Student: Which surface of the target does this antibody Fv cover? The target is a DNA-binding HxlR family transcriptional regulator from an unclassified Paenibacillus.

Target: MYCAKSQTKFEKAMAIISTRWCVLIVYQLLLGPRRFSEIESAIHISSRLLTERLKYLEHEGIVKHDWMRYSLTKKGLAMEDTIRNIENWAIN

Starting design: VH: QVQLLQGGAGLLKPSETLSLTCAVYGGSFGSYVYSWIRQPPGKGLEWIGEIHANGITSYNPSLESRISISVDTSKNQVFLRVRFVTAADTAVYFCSGSNIDDDPDLDPDIWGQGTMVTVSS VL: DIVMTQSPLSLPVTPGEPASISCRSSQSLVEADNRQMLVWYLQKPGQAPHLLIYLASERASGVPGRFSGSGSGTDFTLKISRVEVEDVGVYYCMQPKQLPETFGQGTKLEIK

Predicted complex (target, then binder):
């Protein structure tokens, strides 16, 4: 019988980073609050997939939204340095 | 409670630059996206553009070549500049804020009192 | 740009009577998550606009229950079940779904 074990903090972080589009959505929201249509057009993601990814990120406490716009939580904003370092590493 | 107080020029000649200020009182400057909206006398409302506290803007394409919106986060102020004004720019100019934090203690929708701007013909 | 068309543009009403204002958009205001991206504002004489209804049907805080919004897609309605004297002003629909944000022409509600 396999005993399920709780995810570590690192495993949770890697699940977010390895899920396609999630880092790109966060990267877009580093620009500031964005309407659904603004995110959709900027990263060329389907509406259905964007809806699913935003719900996932909200559940993880990374994204919040009011009735109009999505924005990053404090947890989401804390990813900025990590995302910038990934960007710099990939360019260099 | 968060309030918007407007200031700036009221009477201009053609080709001058319109400069308007919107001061944010009551804290929570970063909790709103700020917009400029104008209303010609006796007419409807036109969205000019918006800005977040981090300086990122979106503009109405019809005005984009002539406008700039900026913030001074140290003074909690939002600015509108409109270059090369004509009589068609005569309007009441409003600043407004849309709450992005969904905080029940913050008004979801706040508006300044409006500034009448007249461009002589 | 999404064009917002209101009717009627002028609406004289006797206090106590119902009122109804129509707003039609040139494109669907439905987001992929089924939110209806339609807003109603009231601009009382000499004042800035203030929010009445968002998401087509949700009353903003402090808005009396006699105001209601309905509709979907491209067709929306604001209803006032019994008009009061303080309801006079110009009513605007607005869409925040797609930039630029756009407003209807306004419906001026006045007392007969």
């Amino acid at each position: 019988m396999y005993c399920a074990k709780s995810q570590t903090k690192f495993e949770k972080a890697m699940a977010i980073i390895s899920t396609r589009w999630c880092v790109l959505i966060v990267y877009q929201l580093l620009l500031g609050p964005r309407r659904f249509s603004e995110i959709e057009s900027a990263i060329h993601i389907s509406s259905r997939l964007l809806t699913e990814r935003l719900k996932y990120l909200e559940h993880e406490g990374i994204v919040k939204h009011d009735w109009m716009r999505y924005s990053l939580t404090k947890k989401g904003l804390a990813m900025e340095d990590t995302i910038r370092n990934i960007e710099n590493w990939a360019i260099n | 409670q968060v309030q918007l107080l407007q200031g700036g020029a009221g009477l201009l000649k053609p080709s001058e630059t319109l400069s308007l200020t919107c001061a944010v009182y009551g804290g929570s400057f970063g909790s709103y996206v700020y917009s400029w909206i104008r209303q010609p006398p006796g007419k409807g409302l036109e969205w000019i553009g918006e800005i977040h506290a981090n300086g990122i803007t979106s503009y109405n394409p019809s005005l984009e070549s002539r406008i700039s919106i900026s913030v001074d986060t140290s003074k909690n102020q939002v600015f509108l500049r409109v270059r090369f004004v004509t009589a068609a720019d005569t309007a009441v100019y409003f600043c407004s804020g849309s709450n992005i934090d969904d905080d029940p203690d913050l008004d979801p929708d706040i508006w300044g009192q409006g500034t009448m701007v007249t461009v002589s013909s | 740009d999404i064009v917002m068309t209101q009717s009627p543009l002028s609406l004289p009403v006797t206090p106590g009577e119902p009122a109804s204002i129509s707003c039609r958009s040139s494109q669907s205001l439905v987001e992929a998550d089924n939110r209806q991206m339609l807003v109603w504002y009231l601009q009382k004489p000499g004042q800035a606009p203030h929010l009445l209804i968002y998401l087509a049907s949700e009353r903003a805080s402090g808005v009396p229950g006699r105001f209601s919004g309905s509709g979907s897609g491209t067709d929306f309605t604001l209803k006032i079940s019994r008009v009061e004297v303080e309801d006079v002003g110009v009513y605007y629909c607005m869409q925040p779904k797609q930039l630029p944000e756009t407003f209807g022409q306004g419906t001026k509600l006045e007392i007969k």

Tutor: It mainly covers two loops and their flanks, Leu31 to Arg35 and Asp66 to Arg69, a surface mixing charged and hydrophobic side chains. All structures and binding outcomes here are computed predictions, not measurements. Binder residues carry H: or L: for the heavy or light chain, target residues have no prefix, and numbering is sequential along each chain. Each trial is compared with the reference, the best design so far.

Student: Would the H:valine 33 to glycine variant bind more weakly than the starting design, or more strongly?

Tutor: More weakly, the prediction says. In CDR-H1, H:Val33 rests against Pro33 and Arg69. Glycine has no side chain to fill that space, which probably explains the loss, though the variant cannot be placed reliably on the target.

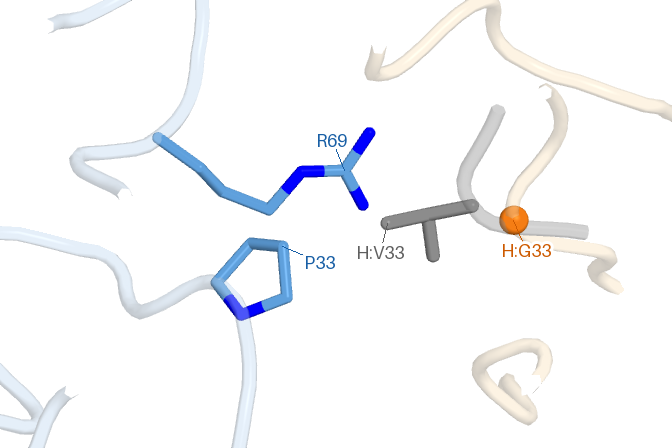
H:valine 33 to glycine near Pro33 and Arg69, with the old side chain gray, the replacement orange and target residues blue. In every panel, a dashed line is a polar contact in that particular model; the text goes by what most predictions agree on, which may be fewer bonds.

Student: Tell me what L:glutamate 101 to arginine does to affinity.

Tutor: It lowers predicted affinity sharply. L:Glu101, in CDR-L3, forms salt bridges with Arg35 and Arg69. No trustworthy structure emerges for the variant, but reversing the charge presumably turns attraction into repulsion.

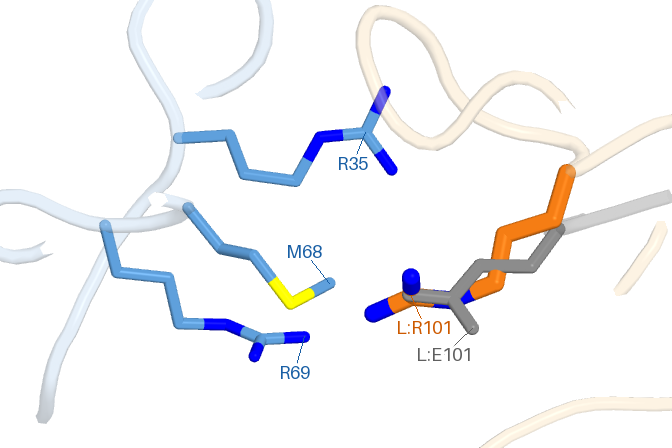
L:glutamate 101 to arginine, with Arg35, Met68 and Arg69.

Student: Is L:tyrosine 54 to isoleucine enhancing, neutral or detrimental?

Tutor: Neutral, as modelled. This framework position lies against Trp67 with either side chain, suggesting that a branched hydrophobic group can stand in for the aromatic ring. The reference keeps tyrosine.

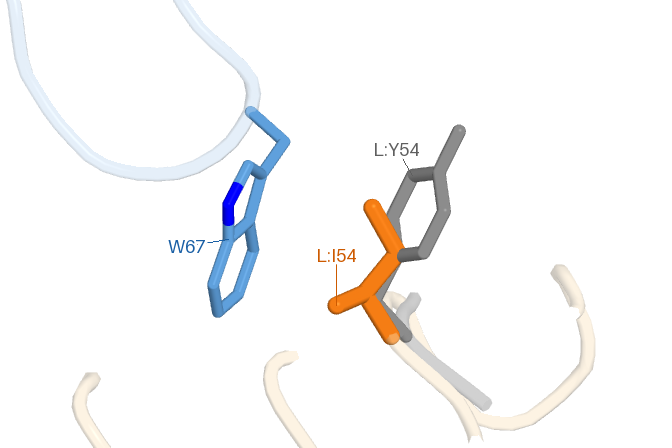
L:tyrosine 54 to isoleucine beside Trp67.

Student: If the binder carried H:serine 98 to glutamine, would binding get stronger?

Tutor: Yes, it is predicted to strengthen. H:Ser98, in CDR-H3, only grazes Met68 and Arg69. Glutamine packs against Met68 and hydrogen-bonds to Arg69, so its extra length appears to carry a polar group across a gap that serine cannot span. This variant becomes the reference.

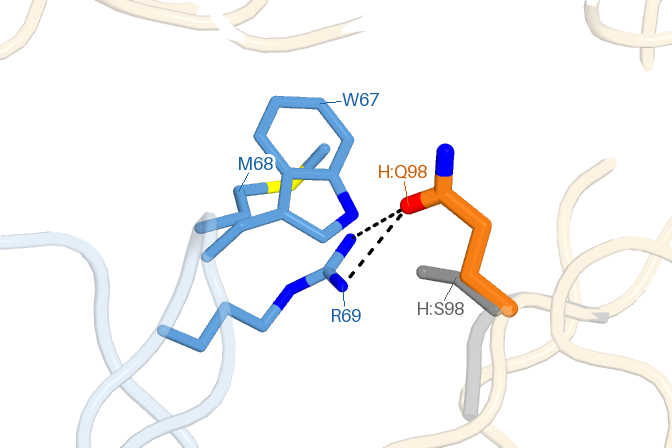
H:serine 98 to glutamine, with Trp67, Met68 and Arg69.

Student: Is complex formation favoured or disfavoured by L:leucine 99 to lysine?

Tutor: Disfavoured, by the prediction. L:Leu99, in CDR-L3, leans on Arg35 and Glu38, whereas lysine finds no lasting contact. Its charge may be unwelcome beside Arg35. Elsewhere L:Arg35 gains packing against His65, but that does not rescue the variant.

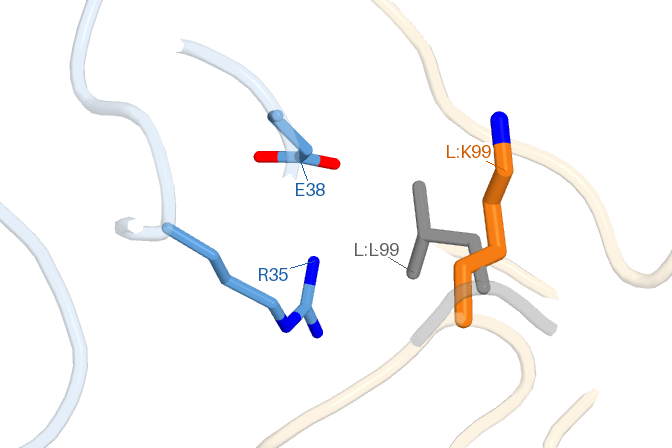
L:leucine 99 to lysine near Arg35 and Glu38.

Student: Does L:tyrosine 54 to glycine make the binder stick better?

Tutor: No, predicted binding gets worse. Glycine loses touch with Trp67, and so does L:Pro96, although H:Leu106 now meets that tryptophan and L:Arg35 hydrogen-bonds to Tyr70. Taken with the isoleucine trial, this suggests that the position needs hydrophobic bulk, aromatic or otherwise.

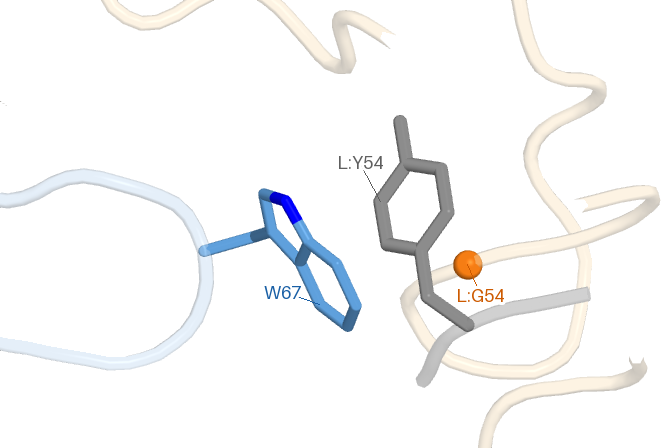
L:tyrosine 54 to glycine beside Trp67.

Student: Would H:glutamate 50 to tryptophan bind more weakly than the reference, or more strongly?

Tutor: Far more weakly, by the computation. H:Glu50, in CDR-H2, makes salt bridges with Arg35 and Arg69. Tryptophan removes the negative charge and may crowd the site with its large rings. That remains an inference, since the variant has no dependable bound arrangement.

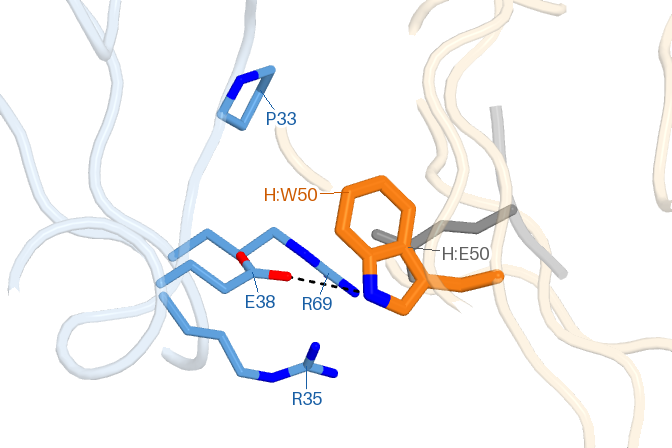
H:glutamate 50 to tryptophan, with Pro33, Arg35, Glu38 and Arg69.

Student: What does L:proline 96 to phenylalanine do to affinity?

Tutor: It lowers the modelled affinity. L:Pro96, in CDR-L3, nestles against Trp67 and Met68 while its backbone hydrogen-bonds to Arg35. Phenylalanine keeps the packing but loses that bond. H:Gln98 also loses its bond to Arg69, and L:Met37 its contact with Met68, as though the ring displaces its neighbours.

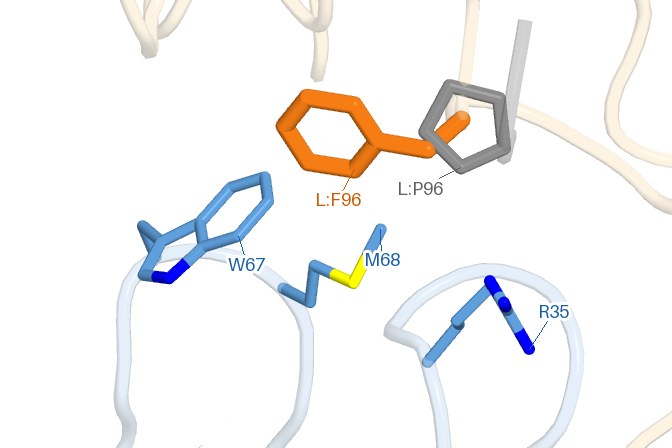
L:proline 96 to phenylalanine near Arg35, Trp67 and Met68.

Student: How would you classify L:proline 96 to methionine: enhancing, neutral or detrimental?

Tutor: Detrimental to predicted binding. Methionine also packs against Trp67 and Met68, and also loses the backbone bond to Arg35. Since a flexible chain and an aromatic ring share this defect, proline probably serves to hold the backbone in the shape that the bond requires.

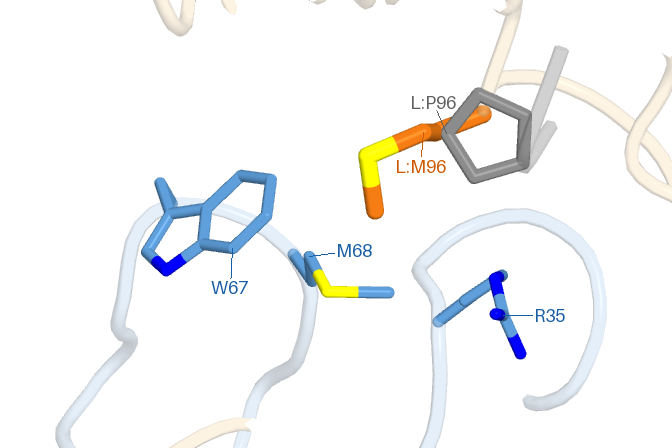
L:proline 96 to methionine near Arg35, Trp67 and Met68.

Student: With H:asparagine 54 to arginine, would binding get stronger?

Tutor: Yes, much stronger in the prediction. H:Asn54, in CDR-H2, hydrogen-bonds to the backbone of Leu31. Arginine instead bonds to the backbone of Leu30, lies along Leu31 and Leu77, and forms a salt bridge with Glu80. Its long hydrocarbon stem and charged tip seem to suit this mixed patch.

Nearby, H:Ile56 gains a backbone-to-backbone hydrogen bond with Leu31 and packing against Gly32 and Arg34, so the loop may sit better overall. The new reference carries H:Arg54 along with H:Gln98.

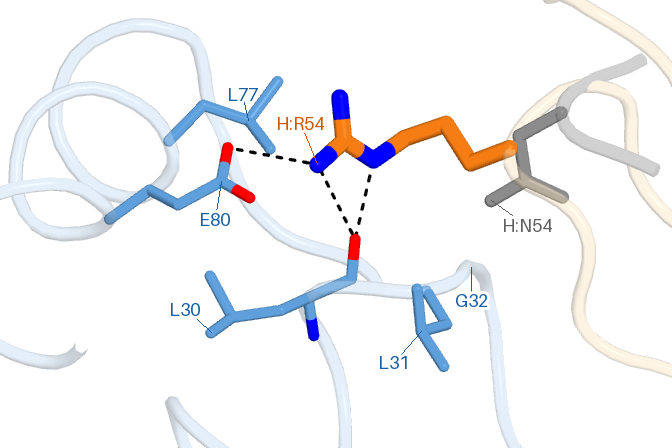
H:asparagine 54 to arginine, with Leu30, Leu31, Leu77 and Glu80.

Student: Does H:arginine 54 to tyrosine favour or disfavour the complex?

Tutor: It strongly disfavours it, as computed. Tyrosine merely brushes Leu31, giving up the contacts with Leu30, Leu77 and Glu80, and H:Ile56 comes away from Gly32. Size alone apparently cannot substitute for arginine's reach, flexibility and charge.

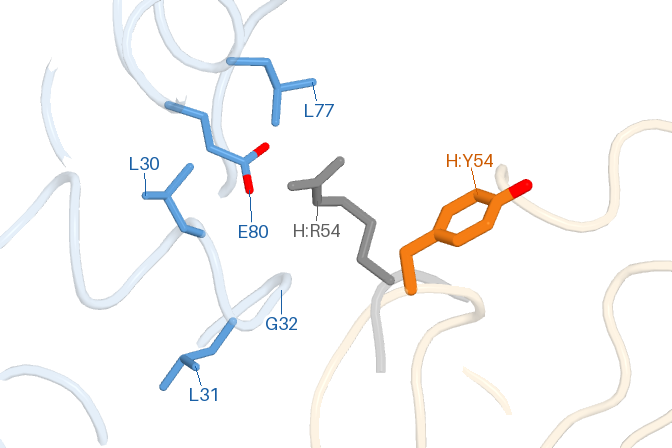
H:arginine 54 to tyrosine, with Leu30, Leu31, Leu77 and Glu80.

Student: In your view, does H:isoleucine 56 to glycine help the binder stick?

Tutor: Yes, it improves predicted binding. This CDR-H2 position gives up its packing against Leu31, Gly32 and Arg34 but retains the backbone bond with Leu31. Its neighbour H:Thr57 gains a backbone hydrogen bond to Arg34. Removing the branched side chain may let the loop settle more comfortably against the target. H:Gly56 joins the reference.

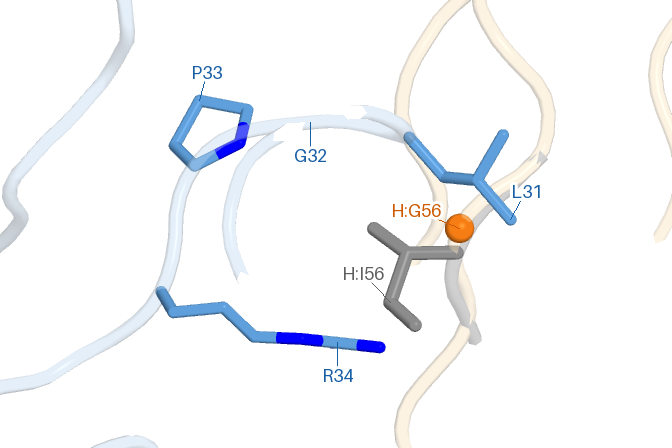
H:isoleucine 56 to glycine beside Leu31, Gly32, Pro33 and Arg34.

Student: Would L:aspartate 33 to glutamate give weaker or stronger binding than the reference?

Tutor: Probably neither; the predictions are roughly equal. L:Asp33, in CDR-L1, hardly reaches Tyr70, while the longer glutamate packs against Lys55 and forms a salt bridge with it. The contacts do not explain why this brings no gain. Aspartate stays.

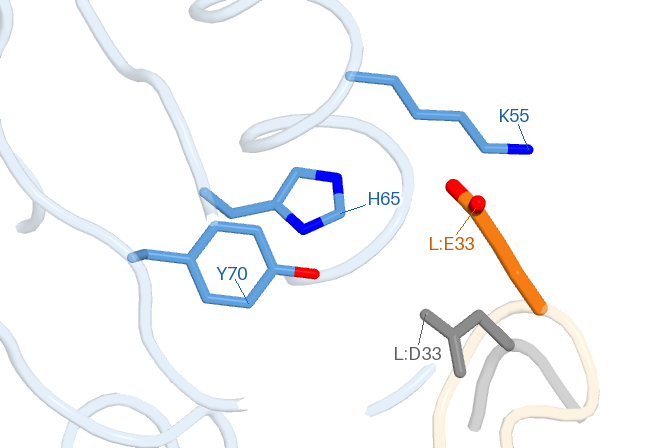
L:aspartate 33 to glutamate, with Lys55, His65 and Tyr70.

Student: Tell me how H:aspartate 102 to serine affects affinity.

Tutor: It leaves predicted affinity about unchanged. Although the position belongs to CDR-H3, neither residue holds a steady contact with the target, so there seems little to gain or lose. The reference stands.

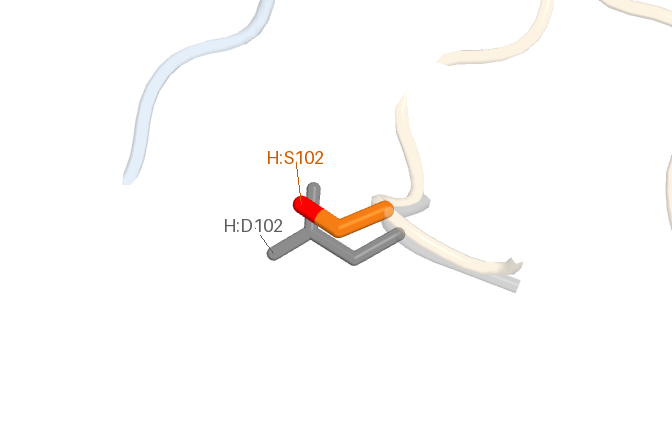
H:aspartate 102 to serine, with no target residue close enough to be drawn.

Student: Is the effect of H:valine 33 to proline enhancing, neutral or detrimental?

Tutor: Severely detrimental, in the model. Proline still touches Arg69 but loses Pro33. The bond from H:Thr57 to Arg34 and the salt bridge from H:Asp101 to Lys64 also disappear, while H:Ile100 picks up Asp66. Proline's constrained backbone may shift the surrounding loops. Both this trial and the glycine one point to the value of valine's fit against Pro33.

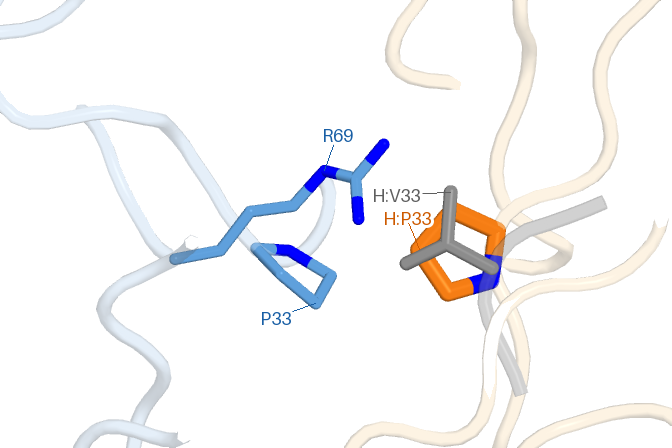
H:valine 33 to proline near Pro33 and Arg69.

Student: If the binder had L:arginine 35 to lysine, would it bind more strongly?

Tutor: No, binding is expected to stay about the same. In CDR-L1, L:Arg35 hydrogen-bonds to the backbone of Trp67, and lysine bonds to His65 instead. That looks like an even exchange with the charge preserved, and the reference keeps arginine.

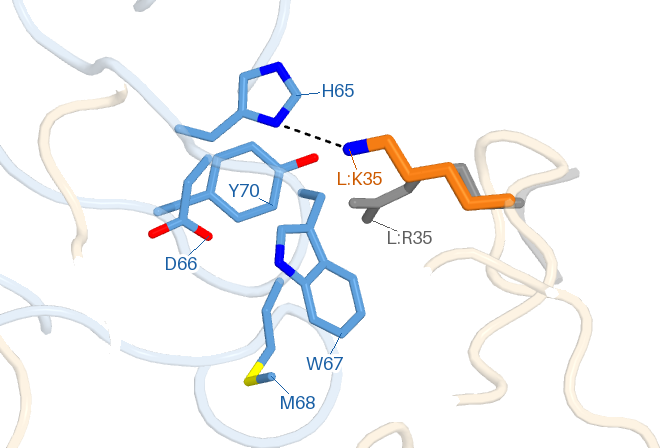
L:arginine 35 to lysine, with His65, Asp66, Trp67, Met68 and Tyr70.

Student: Is complex formation favoured or disfavoured by H:aspartate 101 to glutamate?

Tutor: Neither; predicted formation is essentially unaffected. Both acids at this CDR-H3 position form a salt bridge with Lys64, whose flexible side chain can plausibly absorb the difference in length. The replacement is not carried forward.

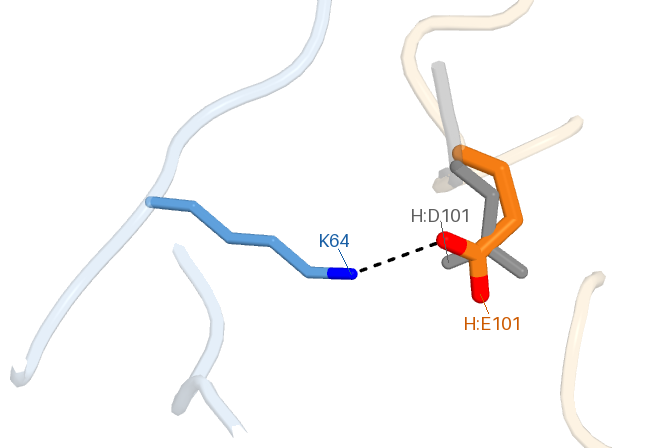
H:aspartate 101 to glutamate beside Lys64.

Student: Does H:glutamate 50 to aspartate make the binder hold on better?

Tutor: No, modelled binding stays roughly where it is. Aspartate keeps the salt bridges with Arg35 and Arg69, and remains near the like charge of Glu38. H:Arg54 gains packing against Leu30 and Gly32, while H:Gln98 loses Met68. Set beside the tryptophan trial, this suggests that a compact acid matters more than its exact length. Glutamate is retained.

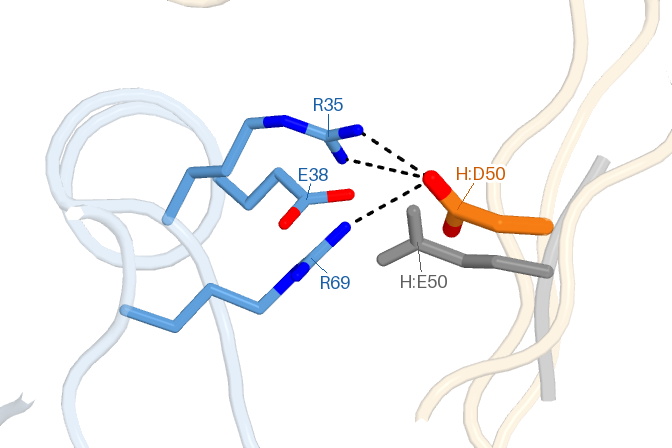
H:glutamate 50 to aspartate, with Arg35, Glu38 and Arg69.

Student: Which design comes out best overall?

Tutor: The one combining H:serine 98 to glutamine, H:asparagine 54 to arginine and H:isoleucine 56 to glycine. It is predicted to bind far better than the start, and its interface is modelled with confidence.

Final design: VH: QVQLLQGGAGLLKPSETLSLTCAVYGGSFGSYVYSWIRQPPGKGLEWIGEIHARGGTSYNPSLESRISISVDTSKNQVFLRVRFVTAADTAVYFCSGQNIDDDPDLDPDIWGQGTMVTVSS VL: DIVMTQSPLSLPVTPGEPASISCRSSQSLVEADNRQMLVWYLQKPGQAPHLLIYLASERASGVPGRFSGSGSGTDFTLKISRVEVEDVGVYYCMQPKQLPETFGQGTKLEIK

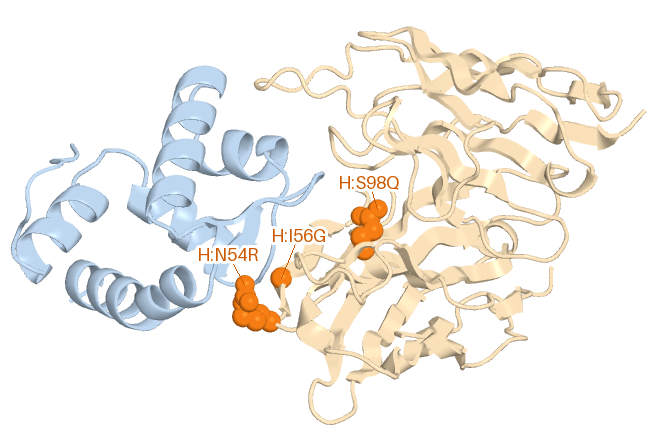
The whole final complex, with the target pale blue, the binder pale orange and the side chains that differ from the start as orange spheres.

Student: So what does this target want from a binder?

Tutor: The predictions favour acids at H:50 and L:101, facing the positive patch of Arg35 and Arg69. Either acid serves at H:50, as it does at H:101 opposite Lys64. Around these charges they favour fitted hydrophobic packing: H:Val33 against Pro33, L:Leu99 along Arg35 and Glu38, and tyrosine or isoleucine at L:54 against Trp67. L:Pro96 combines packing with a backbone bond to Arg35.

The predicted gains seem to come from reach and backbone fit. H:Gln98 extends to Met68 and Arg69, H:Arg54 extends to Leu30, Leu31 and Leu77, and H:Gly56 accompanies backbone bonding to Leu31 and Arg34. The salt bridges from H:Arg54 to Glu80 and from L:Glu101 to Arg69 are absent from the final model, so they deserve less weight.

The predictions argue against positive charge at L:99 or L:101, tryptophan at H:50, tyrosine at H:54, larger residues at L:96, proline at H:33, and glycine at H:33 or L:54, where a side chain appears to support the interface.